The target is a BURP domain-containing protein from Hyphomicrobiales, and the sequence used here may be just one domain of it. The binding site is a mostly helical surface, with nonpolar side chains bordered by charged residues and loops.

Target sequence: MPGVKVFVDTNVLLYIHDRKNPDKRERARAWLEILALQDRAQINLQVLNELTYVFLRKKWFDSPTIAFAIVDQFAAFGDRPLDQADVECARTLHMKTAYSWWDCLLLASAIELKCRYFLSEDLHDGHAIEGLTIVNPFLHRAGDILPL

Starting minibinder, 63 residues: VSILFLAARFRRFADGPESEREMKEAFAEIEDLYDELSDKDKKAFDLAKFLAEIRFARRRRRR

Predicted structure:
């Protein structure tokens, strides 16, 4: 069952320690555990930068040193930067969908990284775009989507 | 051991039995003081431990 990659939206990763939403926290953790153990978890440099922004803006940690160290651990799942081809793909996606610009950039990157699935709470569950299928991790379990 | 010490170890965490042992020892020391941690330090500890445990489990699976 190797070869299937799953791109993980920033908001899904933020739920991993959302103490105000314990049900969603546990669902997001369960997904990431399975994806990481199977070497399917995929992110990019934009996700890392969005995590960094949220950690600093929301003052999740007492010091930027702690925030940066945590972000560095997420980089184990990927750190590919966007390039001009990703931007051009995102422009095409933006013309075809109602998704935000930042979401179109993530989708373009997921397509370029050859991901099969894109985990997102906010985008339309089941929407298929160029071999990429959007999955809401709070509507599906990883065992129902991924091969055994 | 402080949360800043844990963050420094996370910055340099290498895959391998010595680095894993050092991280587990640091977690155990902080875990004994968990109830005394600020909410922000609890959040940092919980997330750091979760991410490290994923890496430990991946290493055992690949063995």
């Amino acid at each position: 069952m190797p070869g299937v990659k799953v791109f993980v939206d920033t908001n899904v990763l933020l739920y991993i320690h959302d103490r105000k939403n314990p049900d969603k926290r546990e669902r997001a953790r369960a997904w990431l555990e399975i994806l990481a153990l199977q070497d399917r978890a995929q992110i990019n440099l934009q996700v890392l930068n969005e995590l960094t922004y949220v950690f600093l803006r929301k003052k999740w940690f007492d010091s930027p040193t702690i925030a940066f160290a945590i972000v560095d651990q997420f980089a184990a799942f990927g750190d590919r930067p966007l390039d001009q081809a990703d931007v051009e793909c995102a422009r095409t996606l933006h013309m075809k969908t109602a998704y935000s610009w930042w979401d179109c950039l993530l989708l373009a990157s997921a397509i370029e990284l050859k991901c099969r699935y894109f985990l997102s709470e906010d985008l339309h569950d089941g929407h298929a775009i160029e071999g990429l299928t959007i999955v809401n991790p709070f509507l599906h379990r990883a065992g129902d989507i991924l091969p055994l | 051991v402080s949360i800043l010490f844990l963050a420094a170890r996370f910055r340099r965490f290498a895959d391998g039995p010595e680095s894993e042992r050092e991280m587990k020892e640091a977690f155990a020391e902080i875990e004994d003081l968990y109830d005394e941690l600020s909410d922000k330090d609890k959040k940092a500890f919980d997330l750091a431990k979760f991410l490290a445990e994923i890496r430990f489990a991946r290493r055992r699976r690949r063995r």

The binder starts with its first helix against the target stretch from I66 to Q73, and its third helix running from the target loop around F61 to L37. Each variant mutates the reference, meaning the best design so far, and is compared with it. All structures and outcomes here are computed predictions, not measurements.

## Variant 1: A44→I

Binder A44, in the third helix, packs against target F61. Once A44→I is introduced, the predicted interaction weakens. No reliable pose emerges, so the new contacts are unknown, but a branched side chain may be too bulky beside that ring. The reference stays.

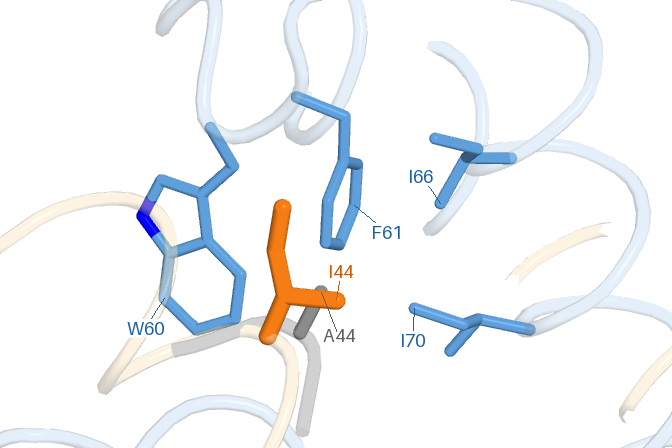
A44→I near target W60, F61, I66 and I70, with the old side chain gray, the new one orange and target residues blue. Throughout, dashed lines are the polar contacts of just the one model drawn; a bond that most other predictions lack is treated as absent in the text.

## Variant 2: K40→R

Binder K40, early in the third helix, hydrogen-bonds to the backbone of target K59 and lies against W60, F61 and D62. Scoring places K40→R about level with the reference in predicted binding. Arginine keeps those contacts and adds a salt bridge to D62, while binder F50 loses touch with target E33. Either long, positive side chain seems to serve, and lysine stays.

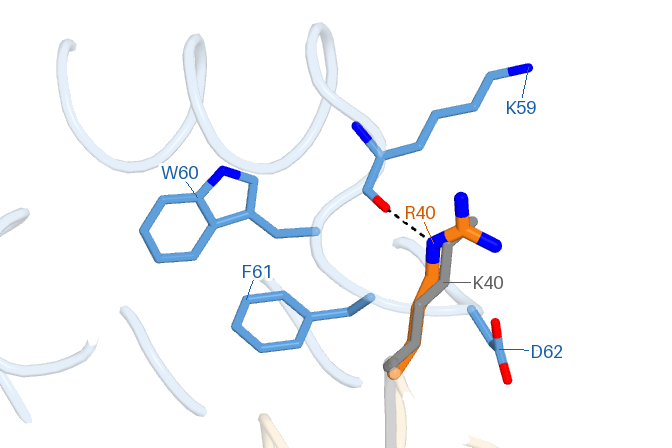
K40→R beside target K59, W60, F61 and D62.

## Variant 3: F13→Y

Binder F13, in the first helix, only grazes target Q73. Scoring F13→Y suggests essentially unchanged binding. The tyrosine makes no lasting target contact, so its hydroxyl probably has little to offer here. It is not kept.

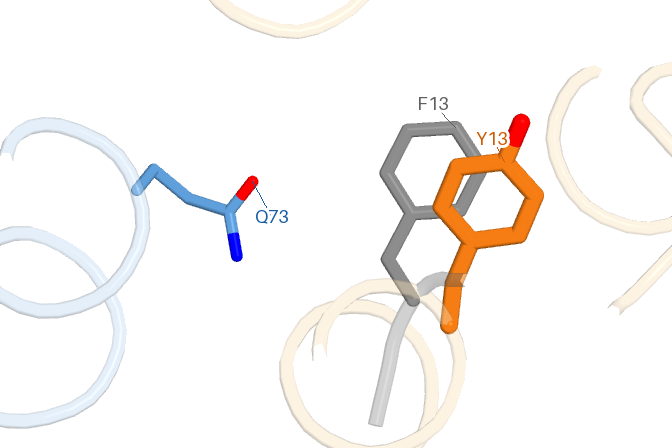
F13→Y near target Q73.

## Variant 4: I54→D and A57→Q

In the third helix, binder I54 sits against target L32, E33 and A36, and A57 brushes L37. Checked in silico, I54→D with A57→Q looks like a downgrade. The complex has no dependable pose. Aspartate would put a negative charge on a largely nonpolar patch next to E33, though the glutamine could also contribute. Both are dropped.

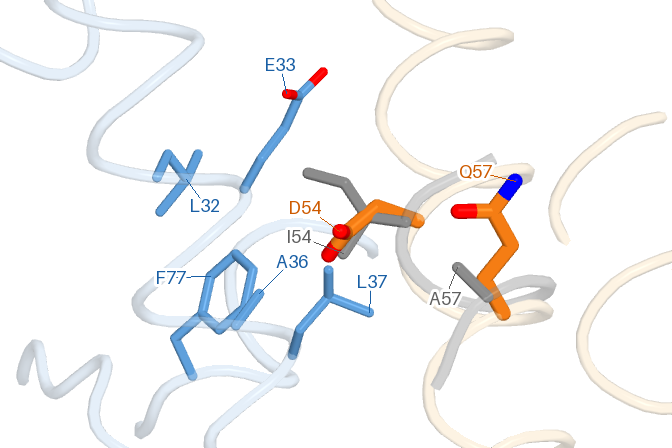
I54→D and A57→Q, laid onto the earlier design's pose, with target L32, E33, A36, L37 and F77.

## Variant 5: L47→I and L51→E

These binder leucines lie mid-way along the third helix, L47 against target I70 and F74, and L51 against Q73 and F74. The predicted effect of L47→I with L51→E is a reduction in binding. The binder cannot be placed with confidence. Burying glutamate against F74 could be costly, as could reshaping position 47, and this variant cannot separate the two. Both leucines stay.

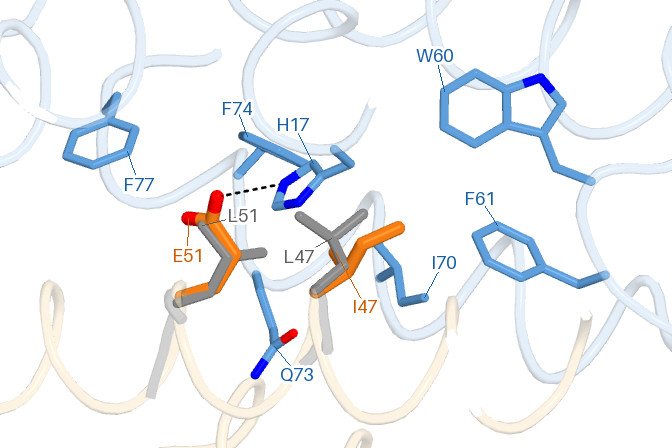
L47→I and L51→E among target F61, I70, Q73, F74 and F77.

## Variant 6: I3→V and I54→E

Binder I3, at the start of the first helix, touches target I66, while I54 covers L32, E33 and A36. With I3→V and I54→E in place, the modelled interaction weakens. The pose is again uncertain. Both variants with an acid at position 54 fare poorly, hinting that the patch prefers a nonpolar partner, although each carries a second mutation. The reference is unchanged.

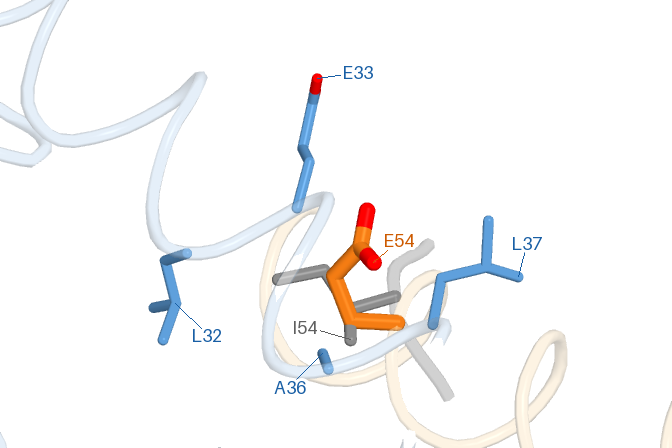
I54→E facing target L32, E33, A36 and L37.

## Variant 7: R11→M and L51→G

Binder R11, in the first helix, forms a salt bridge with target D72, and L51 rests on Q73 and F74. R11→M with L51→G scores below the reference in predicted binding. No trustworthy pose results. Methionine cannot form the salt bridge, and glycine gives up packing and tends to loosen a helix, so either could be responsible. Neither is kept.

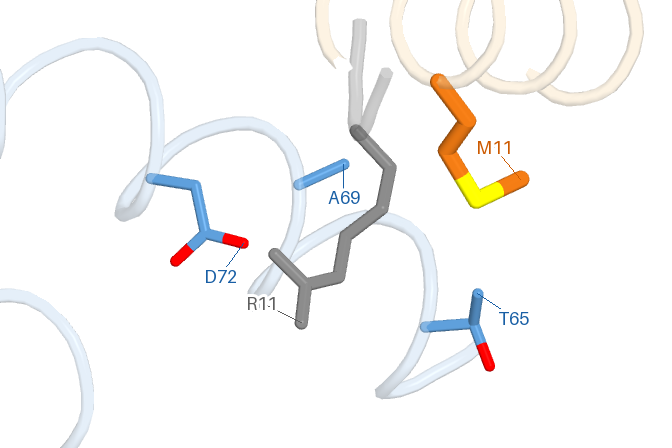
R11→M near target T65, A69 and D72.

## Variant 8: R58→Q

Binder R58, late in the third helix, leans on target A36 and forms a salt bridge with D39. Scoring R58→Q suggests better binding. Glutamine keeps the A36 contact and hydrogen-bonds to D39. The first helix also resettles: binder I3, A7 and F10 gain contacts with target S63, T65 and I66 respectively, while L4 leaves I66. The shorter, neutral side chain may let the whole binder seat better. This becomes the reference.

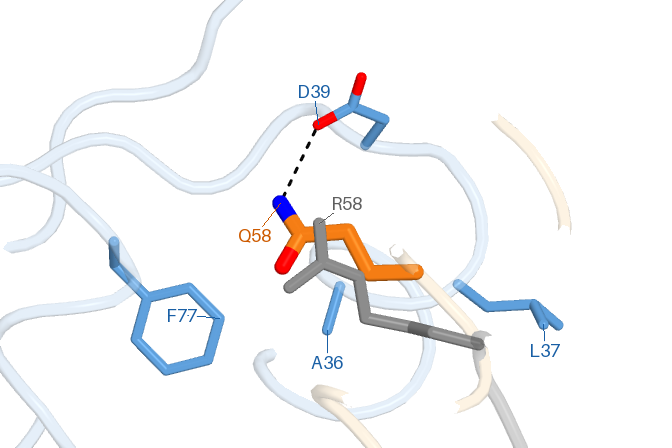
R58→Q with target A36, L37, D39 and F77.

## Variant 9: K43→E

Binder K43, in the third helix, now lies against target R19, bringing like charges together. In silico, K43→E looks like an upgrade. Glutamate stays against R19 and forms a salt bridge with it, and binder R61 picks up target Q38. Turning repulsion into attraction is the likely explanation. The mutation is carried forward.

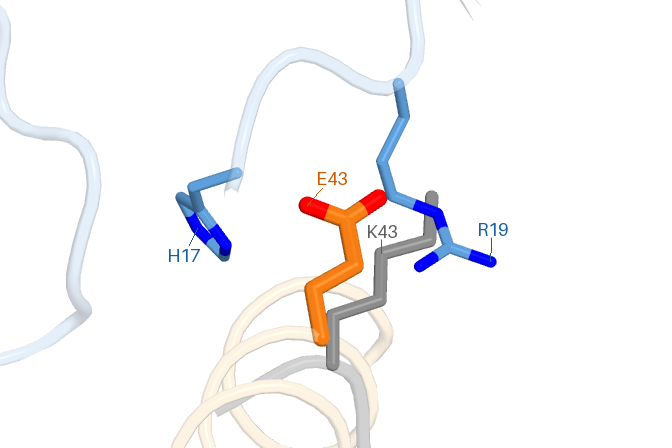
K43→E beside target H17 and R19.

## Variant 10: L51→I

Binder L51 still packs against target Q73 and F74. Judged against the reference, L51→I reduces predicted binding. Isoleucine touches the same residues, so the contacts do not explain the loss. Its branch next to the backbone may fit the pocket or the helix less well. Leucine stays.

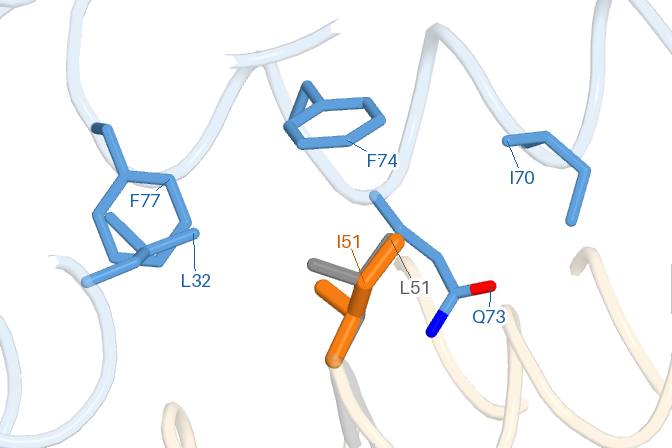
L51→I among target L32, I70, Q73, F74 and F77.

## Variant 11: I54→L and R61→A

Binder I54 now contacts target L32, E33, A36 and F77. R61, near the binder's C-terminus, hydrogen-bonds to the backbone of target L37 and touches Q38. Once I54→L and R61→A are introduced, the predicted interaction strengthens.

Leucine covers the same patch, and alanine sits against Q38 and D39 without the hydrogen bond. Binder L47, F50 and A57 gain contacts with target I16, E33 and A36 respectively, while Q58 loses A36 and D39. The third helix may be settling more snugly, but neither mutation can be credited alone. Both enter the reference.

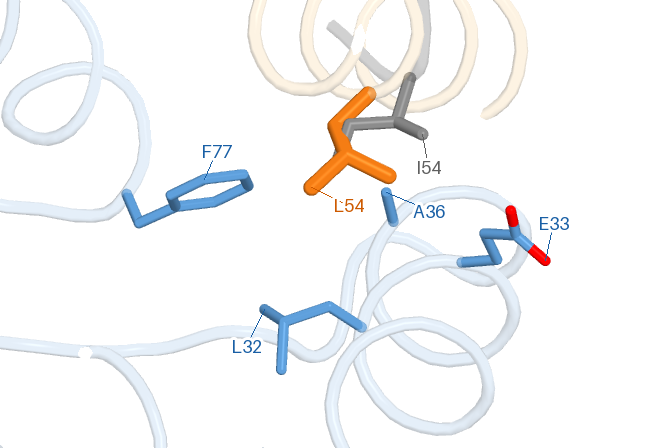
I54→L against target L32, E33, A36 and F77.

## Variant 12: R11→K and A48→G

Binder R11 touches target A69 and pairs with D72, while the backbone of A48, in the third helix, hydrogen-bonds to Q73. Scoring puts R11→K with A48→G far below the reference in predicted binding. The salt bridge and the hydrogen bond both survive, but position 11 leaves A69 and binder D46 loses its salt bridge to target R29. Glycine might destabilize the helix, though these contacts do not settle the cause. The pair is discarded.

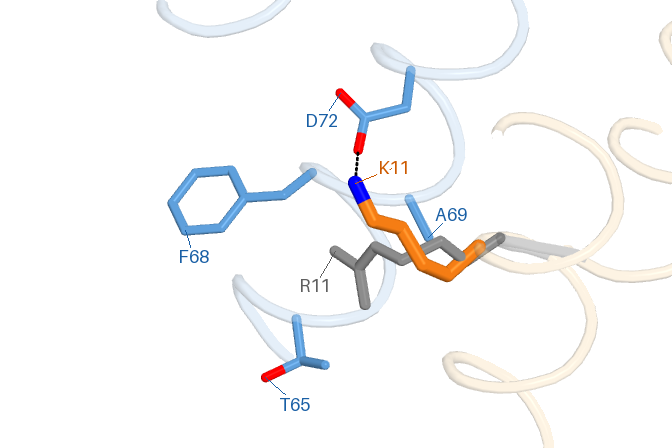
R11→K near target T65, F68, A69 and D72.

## Variant 13: I3→V and R11→K

Binder I3 lies against target S63 and I66, and R11 still engages A69 and D72. Scoring I3→V with R11→K suggests little change in binding. Valine keeps its partners and adds T65, while lysine touches A69 but loses the salt bridge. That bridge thus seems dispensable, and the tolerance of lysine casts suspicion on A48→G in variant 12. The reference stays.

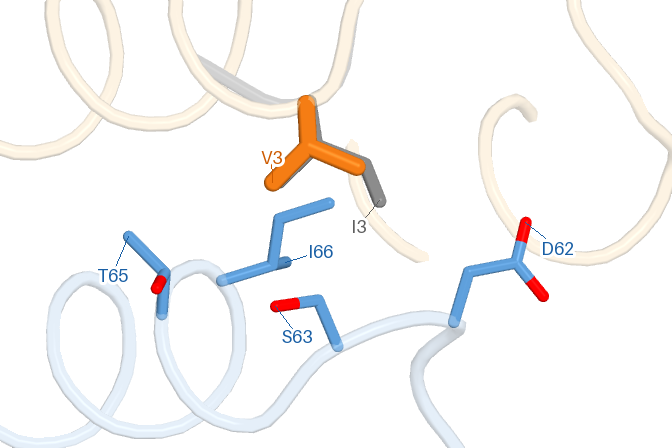
I3→V beside target D62, S63, T65 and I66.

## Variant 14: L4→A and F13→Y

In the first helix, binder L4 no longer has a stable target contact, and F13 now packs against target Q73. Checked in silico, L4→A with F13→Y looks like an upgrade. Alanine makes no steady contact either, tyrosine stays on Q73, and binder D46 gains a salt bridge to target R25. The local contacts do not explain the gain. F13→Y alone was neutral, but on an earlier reference, so the credit remains open. Both are carried forward.

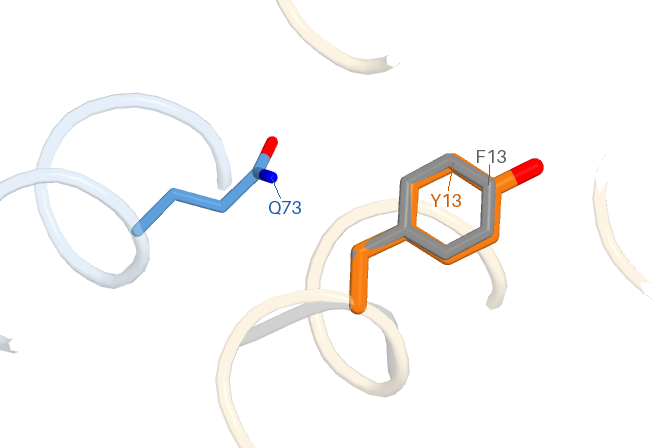
F13→Y next to target Q73.

## Variant 15: A7→I and R55→Q

Binder A7, in the first helix, sits against target T65, and R55, in the third, skims A76. The predicted effect of A7→I with R55→Q is a large reduction in binding. Isoleucine contacts A69 and I70 instead of T65, and glutamine packs on A76. Binder A4 gains target T65 and I66, but I3 loses S63 and T65, and F10 loses I66. The first helix appears displaced, and neither mutation is kept.

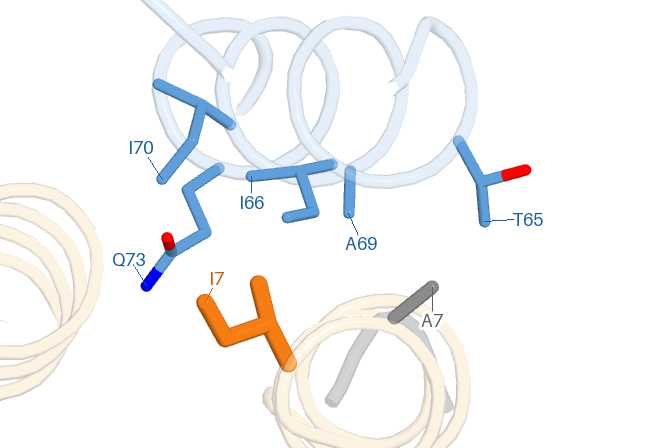
A7→I among target T65, I66, A69, I70 and Q73.

## Variant 16: I3→V and E18→R

Binder I3 contacts target S63, T65 and I66, whereas E18, in a loop, has no regular partner on the target. With I3→V and E18→R, the modelled interaction stays about the same. Valine keeps those contacts and arginine finds none, suggesting that position 3 accepts a smaller branched residue and position 18 lies outside the interface. The reference is unchanged.

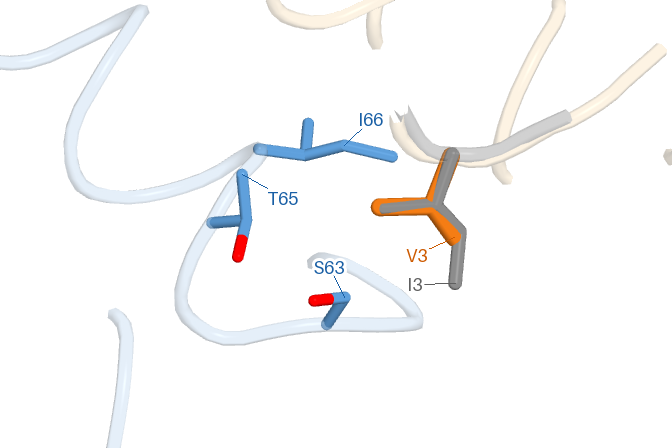
I3→V against target S63, T65 and I66.

## Variant 17: A7→I

Binder A7, resting on target T65, is mutated alone here. Scoring places A7→I far below the reference in predicted binding. Isoleucine again moves to A69 and I70, with the same losses at binder I3 and F10, and a new salt bridge from binder K40 to target D62 does not compensate. This mutation is therefore enough to produce a drop like that of variant 15, probably because its bulk pushes the first helix out of place. Alanine stays.

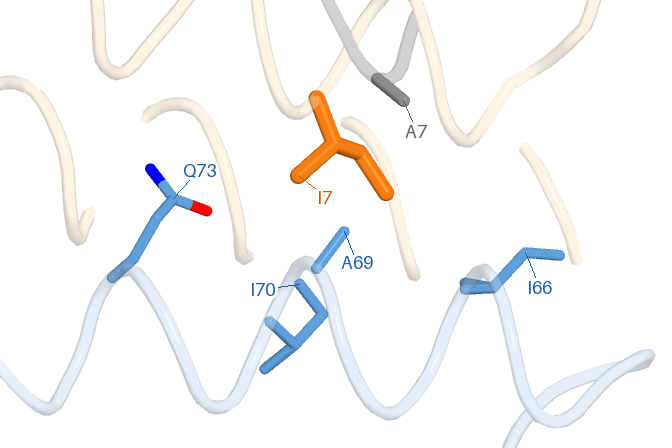
A7→I with target I66, A69, I70 and Q73, the old binder laid onto the new pose.

## Variant 18: R11→K and A48→G

Binder R11 now only brushes target T65, A69 and D72, while A48 keeps its backbone hydrogen bond to Q73. Scoring R11→K with A48→G on this reference suggests much poorer binding. Lysine just reaches A69, glycine loses the hydrogen bond and grazes I70, and binder D46 loses its salt bridges to target R25 and R29. A loosened third helix is plausible, although A48→G is never tested alone. Both mutations are dropped.

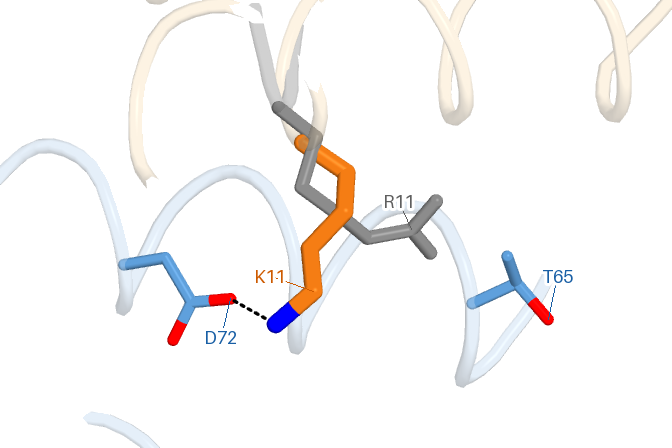
R11→K near target T65 and D72.

## The best design and what the target favors

The best design is variant 14, which carries L4→A, F13→Y, K43→E, I54→L, R58→Q and R61→A. It is predicted to bind far better than the starting design, with a confidently modelled interface.

Final sequence: VSIAFLAARFRRYADGPESEREMKEAFAEIEDLYDELSDKDKEAFDLAKFLAELRFAQRRARR

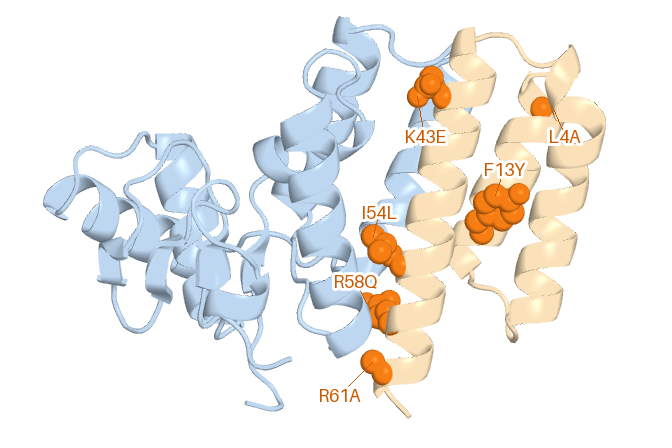
The whole final complex, with the target pale blue, the binder pale orange and side chains that differ from the start as orange spheres.

The predictions favor a nonpolar stripe along the binder's third helix. L47 meets target I16, H17, F61 and I70, and F50 meets I16, R29 and E33. L51 covers target Q73 and F74, and L54 covers L32, E33, A36 and F77. Shape matters as well as hydrophobicity, since even isoleucine is disfavored at position 51. In the first helix, isoleucine or valine at position 3, together with F10, packs around target I66.

At the rim, the models favor acidic binder residues at 43 and 46, facing target R19, R25 and R29. Lysine or arginine suits binder position 40, and glutamine is preferred to arginine at 58, where it ends up against target A76 and F77.

Binder positions 7 and 44 are best kept as alanine, because isoleucine lowers predicted binding at each. On less direct evidence from paired mutations, the predictions also argue against acids at 51 and 54, and against glycine at 48 and 51.